Mutations in a nanobody modelled against a LOTUS domain

The target was an OST-HTH/LOTUS domain protein from the Rhizobium/Agrobacterium group.

Target sequence: MPQKSKIDKALISMLSKAVTATADEDGWVNLGAVGSHVAKQSPEFDSRNYGFARLSDLVEATGKFDIDRSGRTQKGVLIHLKTVPTTTKK

Starting nanobody, numbered sequentially along the chain: EVKLVESGGGLVQPGGSLRLSCAASGSLSIFQYIGWYRQTPGKQRDLVADISRSGNTIYGDSVKGRFTISRDNTKNTVYLQMNSLKPEDTAVYYCYGEDWSDTEYWGQGTQVTVSS

The predicted pose of the binder on its target:
Amino acid sequence: MPQKSKIDKALISMLSKAVTATADEDGWVNLGAVGSHVAKQSPEFDSRNYGFARLSDLVEATGKFDIDRSGRTQKGVLIHLKTVPTTTKK
Amino acid sequence: EVKLVESGGGLVQPGGSLRLSCAASGSLSIFQYIGWYRQTPGKQRDLVADISRSGNTIYGDSVKGRFTISRDNTKNTVYLQMNSLKPEDTAVYYCYGEDWSDTEYWGQGTQVTVSS
């Protein structure tokens, strides 16, 4: 069951900023780097507080990111910024 | 690469206590959770306990009330306090963590033997 009721603008903003801070030219970003960035900025952050065992599950539940769990780089889960326009807010 | 090294295993009588330590070679902050599994010969590894970054703990049913997991971020070490030990707690205990990218880290294991 998704727990979208706990996912708010503050969470999405924090994740997006972490992705932007760690993204390279490829567009695929190591989730480890994202998680480390979030942990530094928000010492209280814990995906379990949102009802998800893993950050990868939380990120997927936001609907704002593409997820690669194949392990193709052998560096764990990768995420990619979706090209979803931010202009959908009014 | 961060390595996990267990210590504190040994032989103890039923009803006794042991404290296991798992020292990480780097910051515990890379782990979304870290803890302990145990394995008896011929069986799969079973969750004993884990602790998330914010201190949320999960315990296996057979150890609840007897075992306590804790972490010390300044020493980059996780502890398992095992009280009221029983012969069925005899196993190799492995330190285990998953980083924020779901990469698994395992220690080499430490033997705990509960026998009179």

All structures and changes in binding described here were computed, and none was measured.

The first candidate changed the nanobody's threonine 103 to isoleucine, at a CDR3 position that only grazed target Lys75 and Gly76. Predicted binding was improved, and this became the baseline. Ile103 packed against both residues, probably because its larger, nonpolar side chain covered this loop more fully.

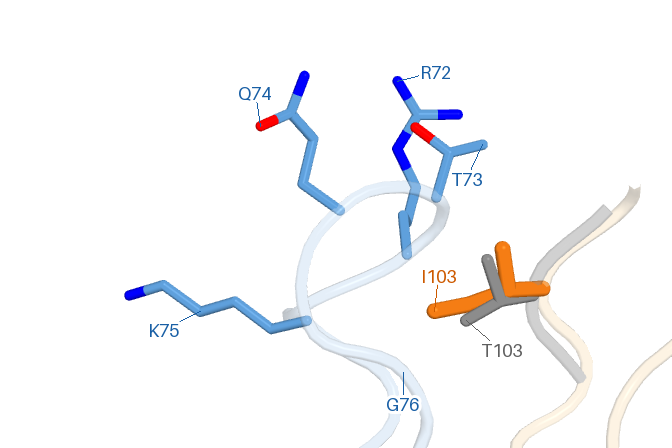
Threonine 103 to isoleucine near target Lys75 and Gly76, with the old side chain in gray, the new one in orange and target residues in blue. Here and below, any dashes link polar atoms that lie close in one sampled model; the discussion ignores those that don't recur across predictions.

The next candidate combined isoleucine 30 to asparagine, glutamine 32 to glutamate, glutamate 98 to arginine and isoleucine 103 to threonine. Ile30 had no persistent contact, Gln32 touched target Arg54 and the Leu55 backbone, Glu98 formed a salt bridge with target Arg54, and Ile103 covered target Lys75 and Gly76. The set was predicted to be severely damaging and was dropped. Glu32 gained a hydrogen bond to target Ser47, but Arg98 brought positive charge close to target Arg54 and Thr103 lost its packing. Both costs may have contributed.

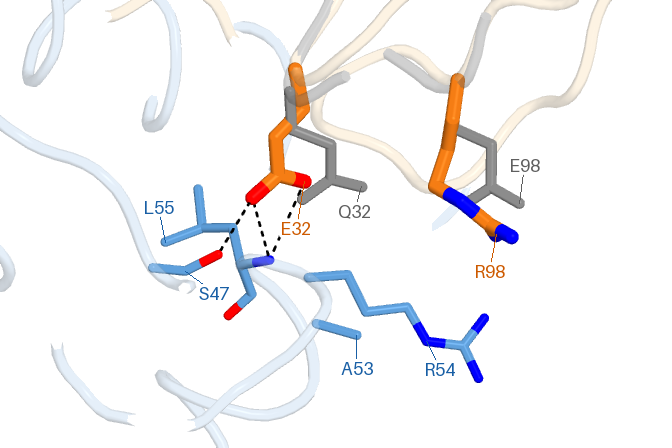
Glutamine 32 to glutamate and glutamate 98 to arginine, with target Ser47, Ala53, Arg54 and Leu55.

Asparagine 56 to arginine, tryptophan 100 to phenylalanine, serine 101 to histidine and aspartate 102 to tryptophan were then introduced together. On the target, Asn56 hydrogen-bonded to Asp46 and Asn49, Trp100 lay against Gly35, Phe45 and Leu55, Ser101 touched Leu31, Gly76 and Val77, and Asp102 hydrogen-bonded to Ser56. Predicted binding was greatly reduced, and the baseline stood. No reliable pose emerged, so crowding by the larger residues was only a possible explanation.

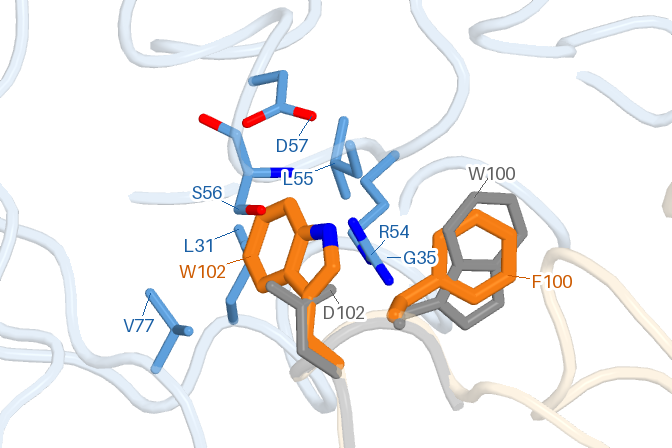
Aspartate 102 to tryptophan and tryptophan 100 to phenylalanine, overlaid on the earlier pose near target Gly35, Leu55, Ser56 and Val77.

Glutamine 32 to methionine replaced the CDR1 residue that rested on target Arg54 and hydrogen-bonded to the Leu55 backbone. It was computed to be unfavorable and was discarded. Met32 packed against both residues but lost the hydrogen bond, suggesting that this site needed a polar group.

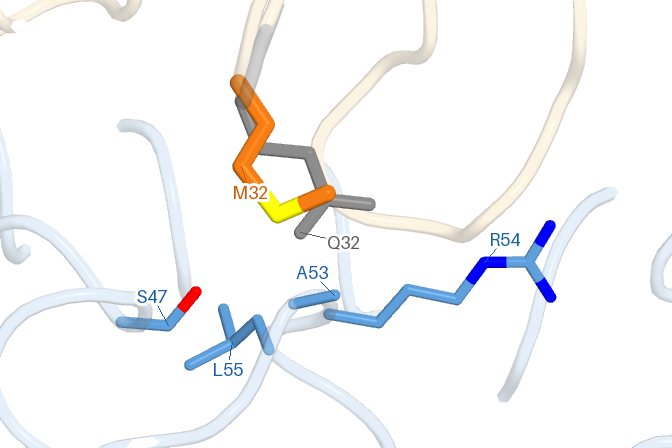
Glutamine 32 to methionine beside target Arg54 and Leu55.

Glutamate 98 to arginine was next paired with aspartate 102 to methionine. Glu98 formed the salt bridge to target Arg54, while Asp102 hydrogen-bonded to target Ser56 and touched Val77. The pair was predicted to destabilize the complex strongly and was not kept. The nanobody could not be placed with confidence, perhaps because both acidic groups had been removed from a positively charged region.

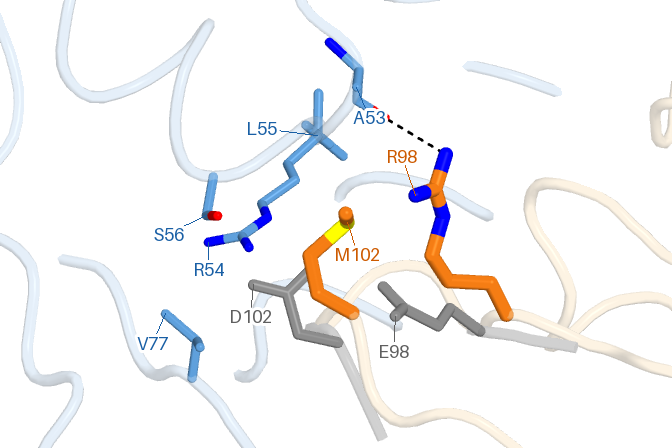
Aspartate 102 to methionine and glutamate 98 to arginine, with target Arg54, Ser56 and Val77.

Tryptophan 100 to tyrosine altered the CDR3 ring lying against target Gly35, Phe45 and Leu55. This was predicted to be advantageous and entered the baseline. Tyr100 kept the contacts with Gly35 and Leu55, and neighboring Ser101 gained hydrogen bonds to target Asn30 and the Gly32 backbone. The smaller ring may have let the loop settle into a better position.

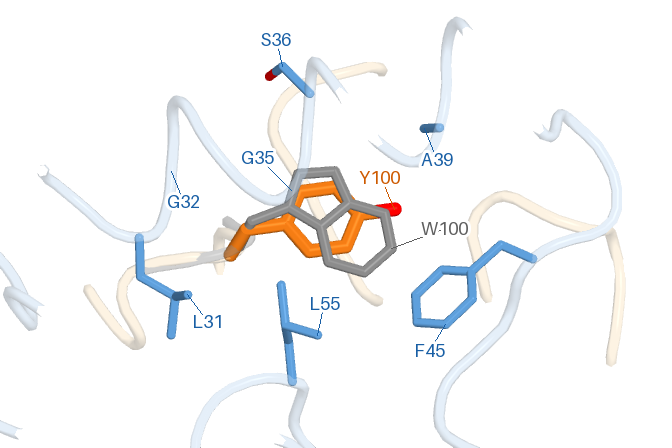
Tryptophan 100 to tyrosine among target Gly35, Phe45 and Leu55.

Glutamate 98 to arginine was then tested alone, replacing the salt-bridge partner of target Arg54. Predicted binding was sharply reduced, leaving the baseline in place. Arg98 lay close to the like charge of target Arg54, and the nanobody's Gln32 shifted from target Arg54 and Leu55 toward Ser47. In this background, repulsion had probably replaced attraction.

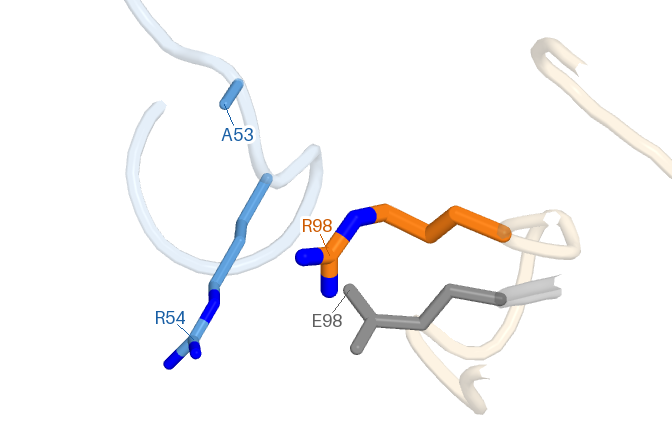
Glutamate 98 to arginine beside target Ala53 and Arg54.

Another candidate joined glutamine 32 to glutamate with serine 54 to alanine. Gln32 touched target Arg54 and Leu55, and Ser54, in CDR2, hydrogen-bonded to target Asp46. The pair was predicted to stabilize the complex, and both were carried forward. Glu32 kept the bond to the target's Leu55 backbone and added one to Ser47, while Ala54 gave up its hydrogen bond and packed on target Glu44. An acid plausibly suited the surroundings of target Arg54, although neither mutation was tested alone.

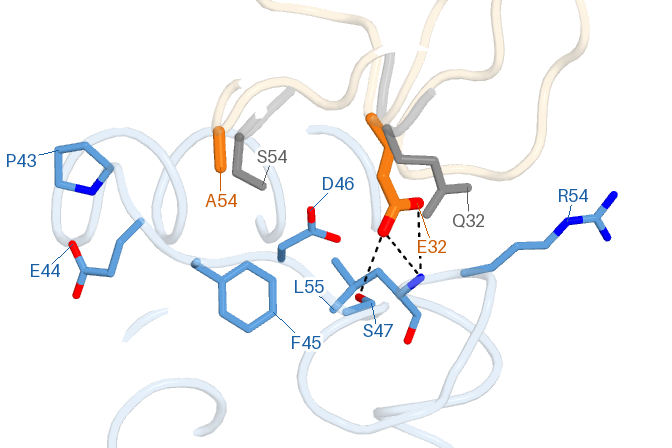
Glutamine 32 to glutamate and serine 54 to alanine, with target Glu44, Asp46, Ser47, Arg54 and Leu55.

Tyrosine 33 to glutamate replaced a CDR1 ring that rested on target Arg48. The mutation was predicted to be damaging and was rejected. Glu33 formed a salt bridge with that arginine, but the nanobody's Ser101 lost its hydrogen bonds to target Asn30 and Gly32. The new ion pair apparently did not repay this loss or the cost of desolvating a charge.

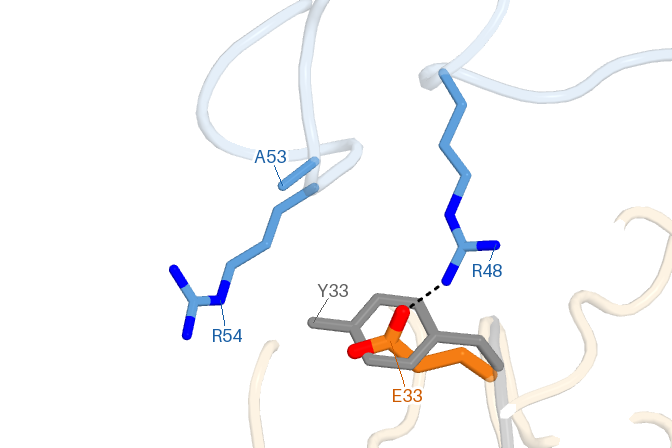
Tyrosine 33 to glutamate near target Arg48, Ala53 and Arg54.

Aspartate 50 to tyrosine, serine 52 to tyrosine, glutamate 98 to aspartate and tyrosine 100 to asparagine formed the next candidate. On the target, Asp50 paired with Arg48, Ser52 hydrogen-bonded to Asp46, Glu98 paired with Arg54, and Tyr100 covered Gly35 and Leu55. The combination was computed to be highly unfavorable and was set aside. With no dependable pose and several anchors changed at once, the cause could not be assigned.

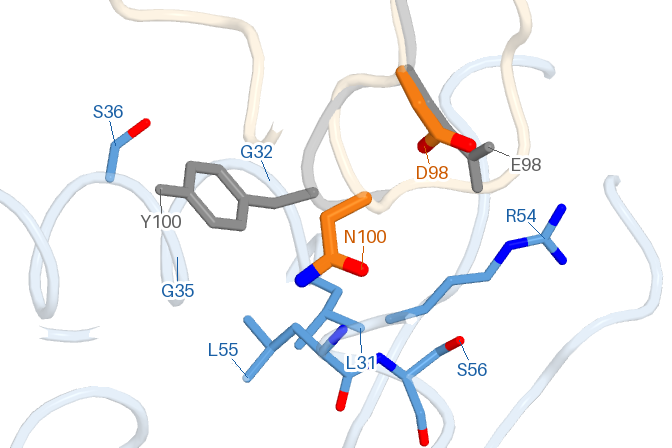
Tyrosine 100 to asparagine and glutamate 98 to aspartate, overlaid on the earlier pose near target Gly35, Arg54 and Leu55.

Serine 29 to leucine, tyrosine 33 to alanine, arginine 53 to asparagine and glutamate 98 to arginine were then combined. On the target, Ser29 grazed Ser36, Tyr33 rested on Arg48, Arg53 touched Ala39, and Glu98 paired with Arg54. Predicted binding was improved, and all four entered the baseline. Leu29 reached target Lys40, Ala33 made little contact, and Asn53 stayed on target Ala39. Arg98 packed against target Arg54 and hydrogen-bonded to the Ala53 backbone. Since arginine had been damaging here before, its context evidently mattered. Removing the Tyr33 ring may have made room for it, but no candidate isolated that effect.

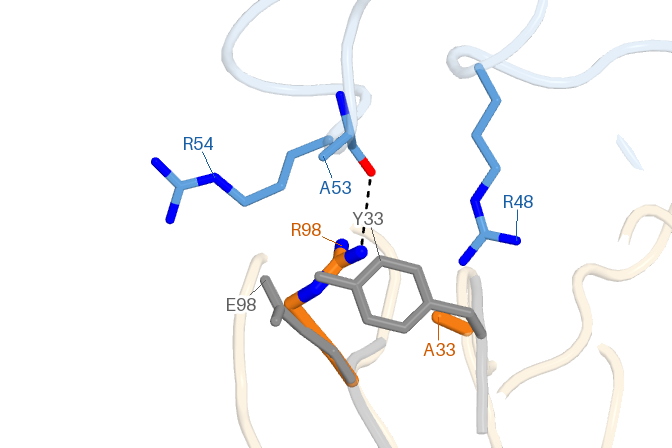
Tyrosine 33 to alanine and glutamate 98 to arginine, with target Arg48, Ala53 and Arg54.

Tyrosine 100 to tryptophan and isoleucine 103 to threonine restored two starting residues. Tyr100 lay on target Gly35 and Leu55, and Ile103 on target Lys75 and Gly76. The reversal was predicted to destabilize the complex and was not retained. Trp100 touched more of the target, but Ser101 lost its bond to the target's Gly32 backbone and Thr103 made only slight contact, consistent with the earlier single mutations.

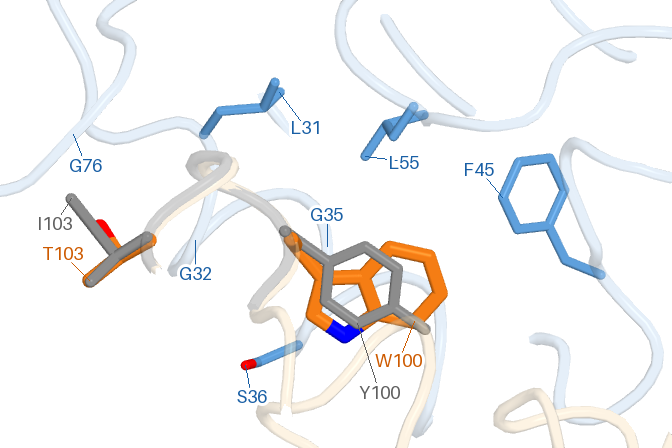
Tyrosine 100 to tryptophan and isoleucine 103 to threonine, with target Gly32, Gly35, Phe45, Leu55 and Gly76.

Leucine 29 to asparagine replaced the residue packed on target Lys40. It was predicted to be tolerated, and the baseline kept leucine. Asn29 merely brushed target Ser36, so the lysine contact probably contributed little.

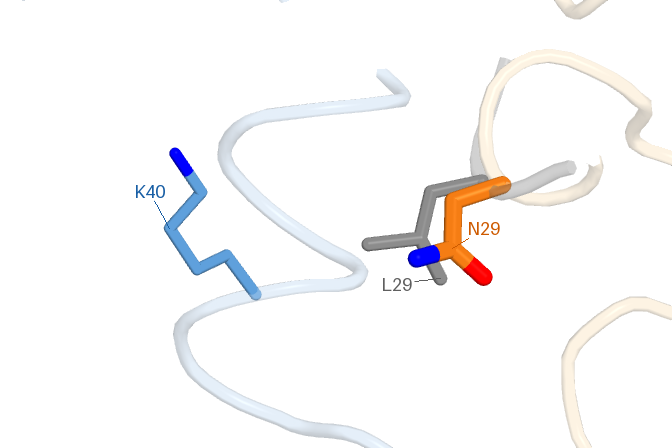
Leucine 29 to asparagine near target Lys40.

Arginine 98 to glutamate was combined with tyrosine 100 to leucine. Arg98 touched target Ala53 and Arg54, and Tyr100 covered target Gly35 and Leu55. Predicted binding was greatly reduced, and both were discarded. No credible pose was obtained. Because glutamate had served in earlier baselines, loss of the aromatic ring was a plausible cause, though not an isolated one.

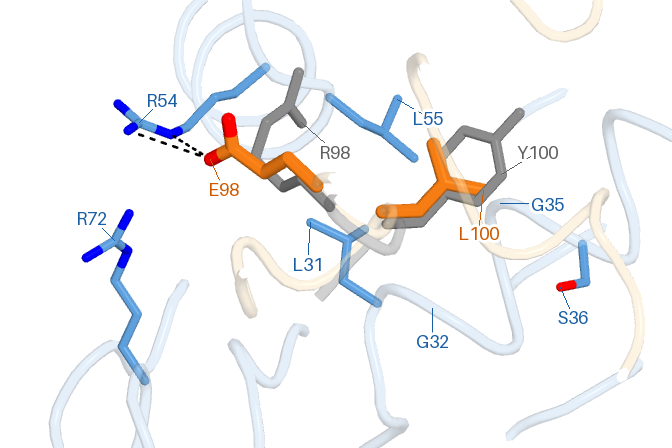
Tyrosine 100 to leucine and arginine 98 to glutamate, with target Gly35, Arg54 and Leu55.

Serine 101 to phenylalanine changed a residue that touched target Gly76 and hydrogen-bonded to Asn30 and the backbones of Leu31, Gly32 and Val77. This was predicted to be severely damaging and was rejected. The complex had no well-defined pose, probably because the ring could neither fit this tight site nor replace the hydroxyl's bonds.

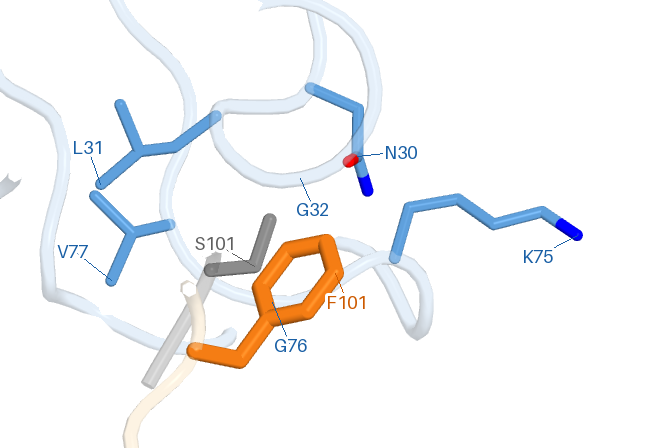
Serine 101 to phenylalanine among target Asn30, Leu31, Gly32, Gly76 and Val77.

Asparagine 56 to serine was paired with isoleucine 58 to phenylalanine in CDR2. Asn56 hydrogen-bonded to target Asp46 and, through its backbone, to target Arg48, on which Ile58 packed. Predicted binding was essentially unchanged, and the baseline was retained. Ser56 kept only the backbone bond and Phe58 made little contact, suggesting that these side chains were of secondary importance.

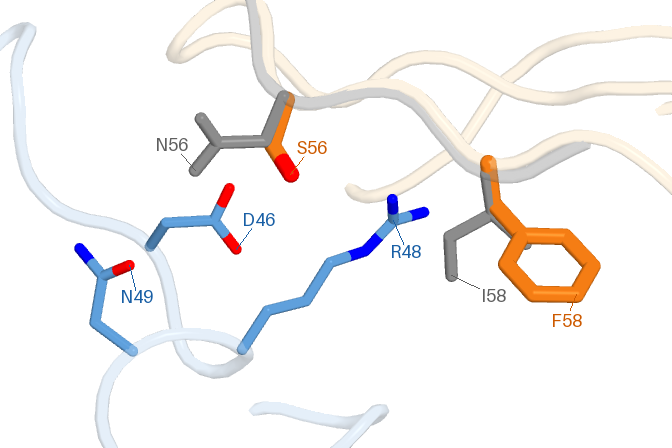
Asparagine 56 to serine and isoleucine 58 to phenylalanine, with target Asp46, Arg48 and Asn49.

A further candidate carried leucine 29 to histidine, tyrosine 100 to histidine, serine 101 to valine and aspartate 102 to tyrosine. On the target, Leu29 touched Lys40, Tyr100 covered Gly35 and Leu55, Ser101 bonded to Asn30 and nearby backbone, and Asp102 bonded to Ser56. The set was computed to be strongly unfavorable and was dropped. It gave no trustworthy pose, most likely because the central CDR3 contacts were disrupted together.

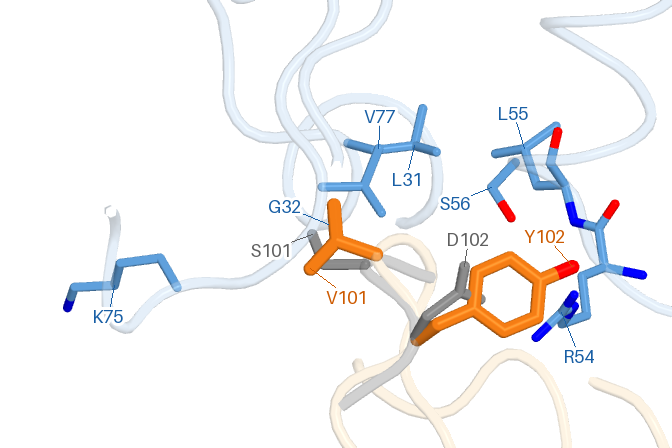
Aspartate 102 to tyrosine and serine 101 to valine, overlaid on the earlier pose near target Leu31, Gly32, Ser56 and Val77.

The best design carried the mutations to Leu29, Glu32, Ala33, Asn53, Ala54, Arg98, Tyr100 and Ile103. Its predicted binding was greatly improved over the start, and its interface was modelled with confidence.

Final nanobody: EVKLVESGGGLVQPGGSLRLSCAASGSLLIFEAIGWYRQTPGKQRDLVADISNAGNTIYGDSVKGRFTISRDNTKNTVYLQMNSLKPEDTAVYYCYGRDYSDIEYWGQGTQVTVSS

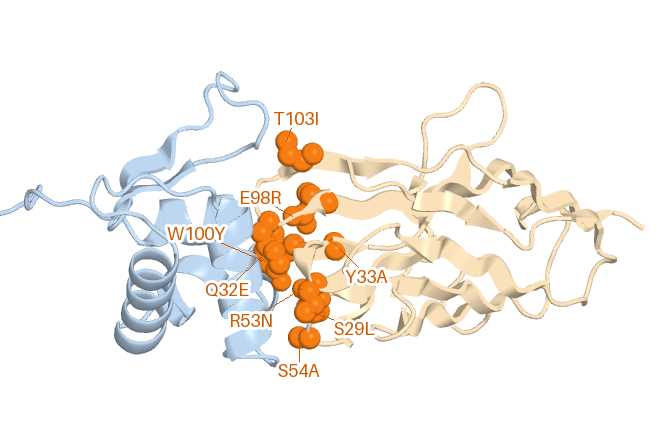
The whole final complex, with the target in pale blue, the nanobody in pale orange and side chains that differ from the start as orange spheres.

Overall, the predictions favored a CDR3 with Tyr100 against target Gly35 and Leu55, a small hydroxyl-bearing Ser101 near target Asn30 and Val77, Asp102 bonded to target Ser56, and a nonpolar Ile103 over target Lys75 and Gly76. Position 32 suited a hydrogen-bond acceptor for the target's Leu55 backbone. Asp50 and Ser52 engaged target Arg48 and Asp46 in every baseline, although their importance was not tested individually. Positions 29, 56 and 58 appeared more permissive. The predictions argued against bulk at 101, methionine at 32, glutamate at 33 and combinations that rewrote the CDR3 core. Beside target Arg54, they favored glutamate at 98 while Tyr33 was present, and accepted arginine only in the company of Ala33 and its accompanying mutations.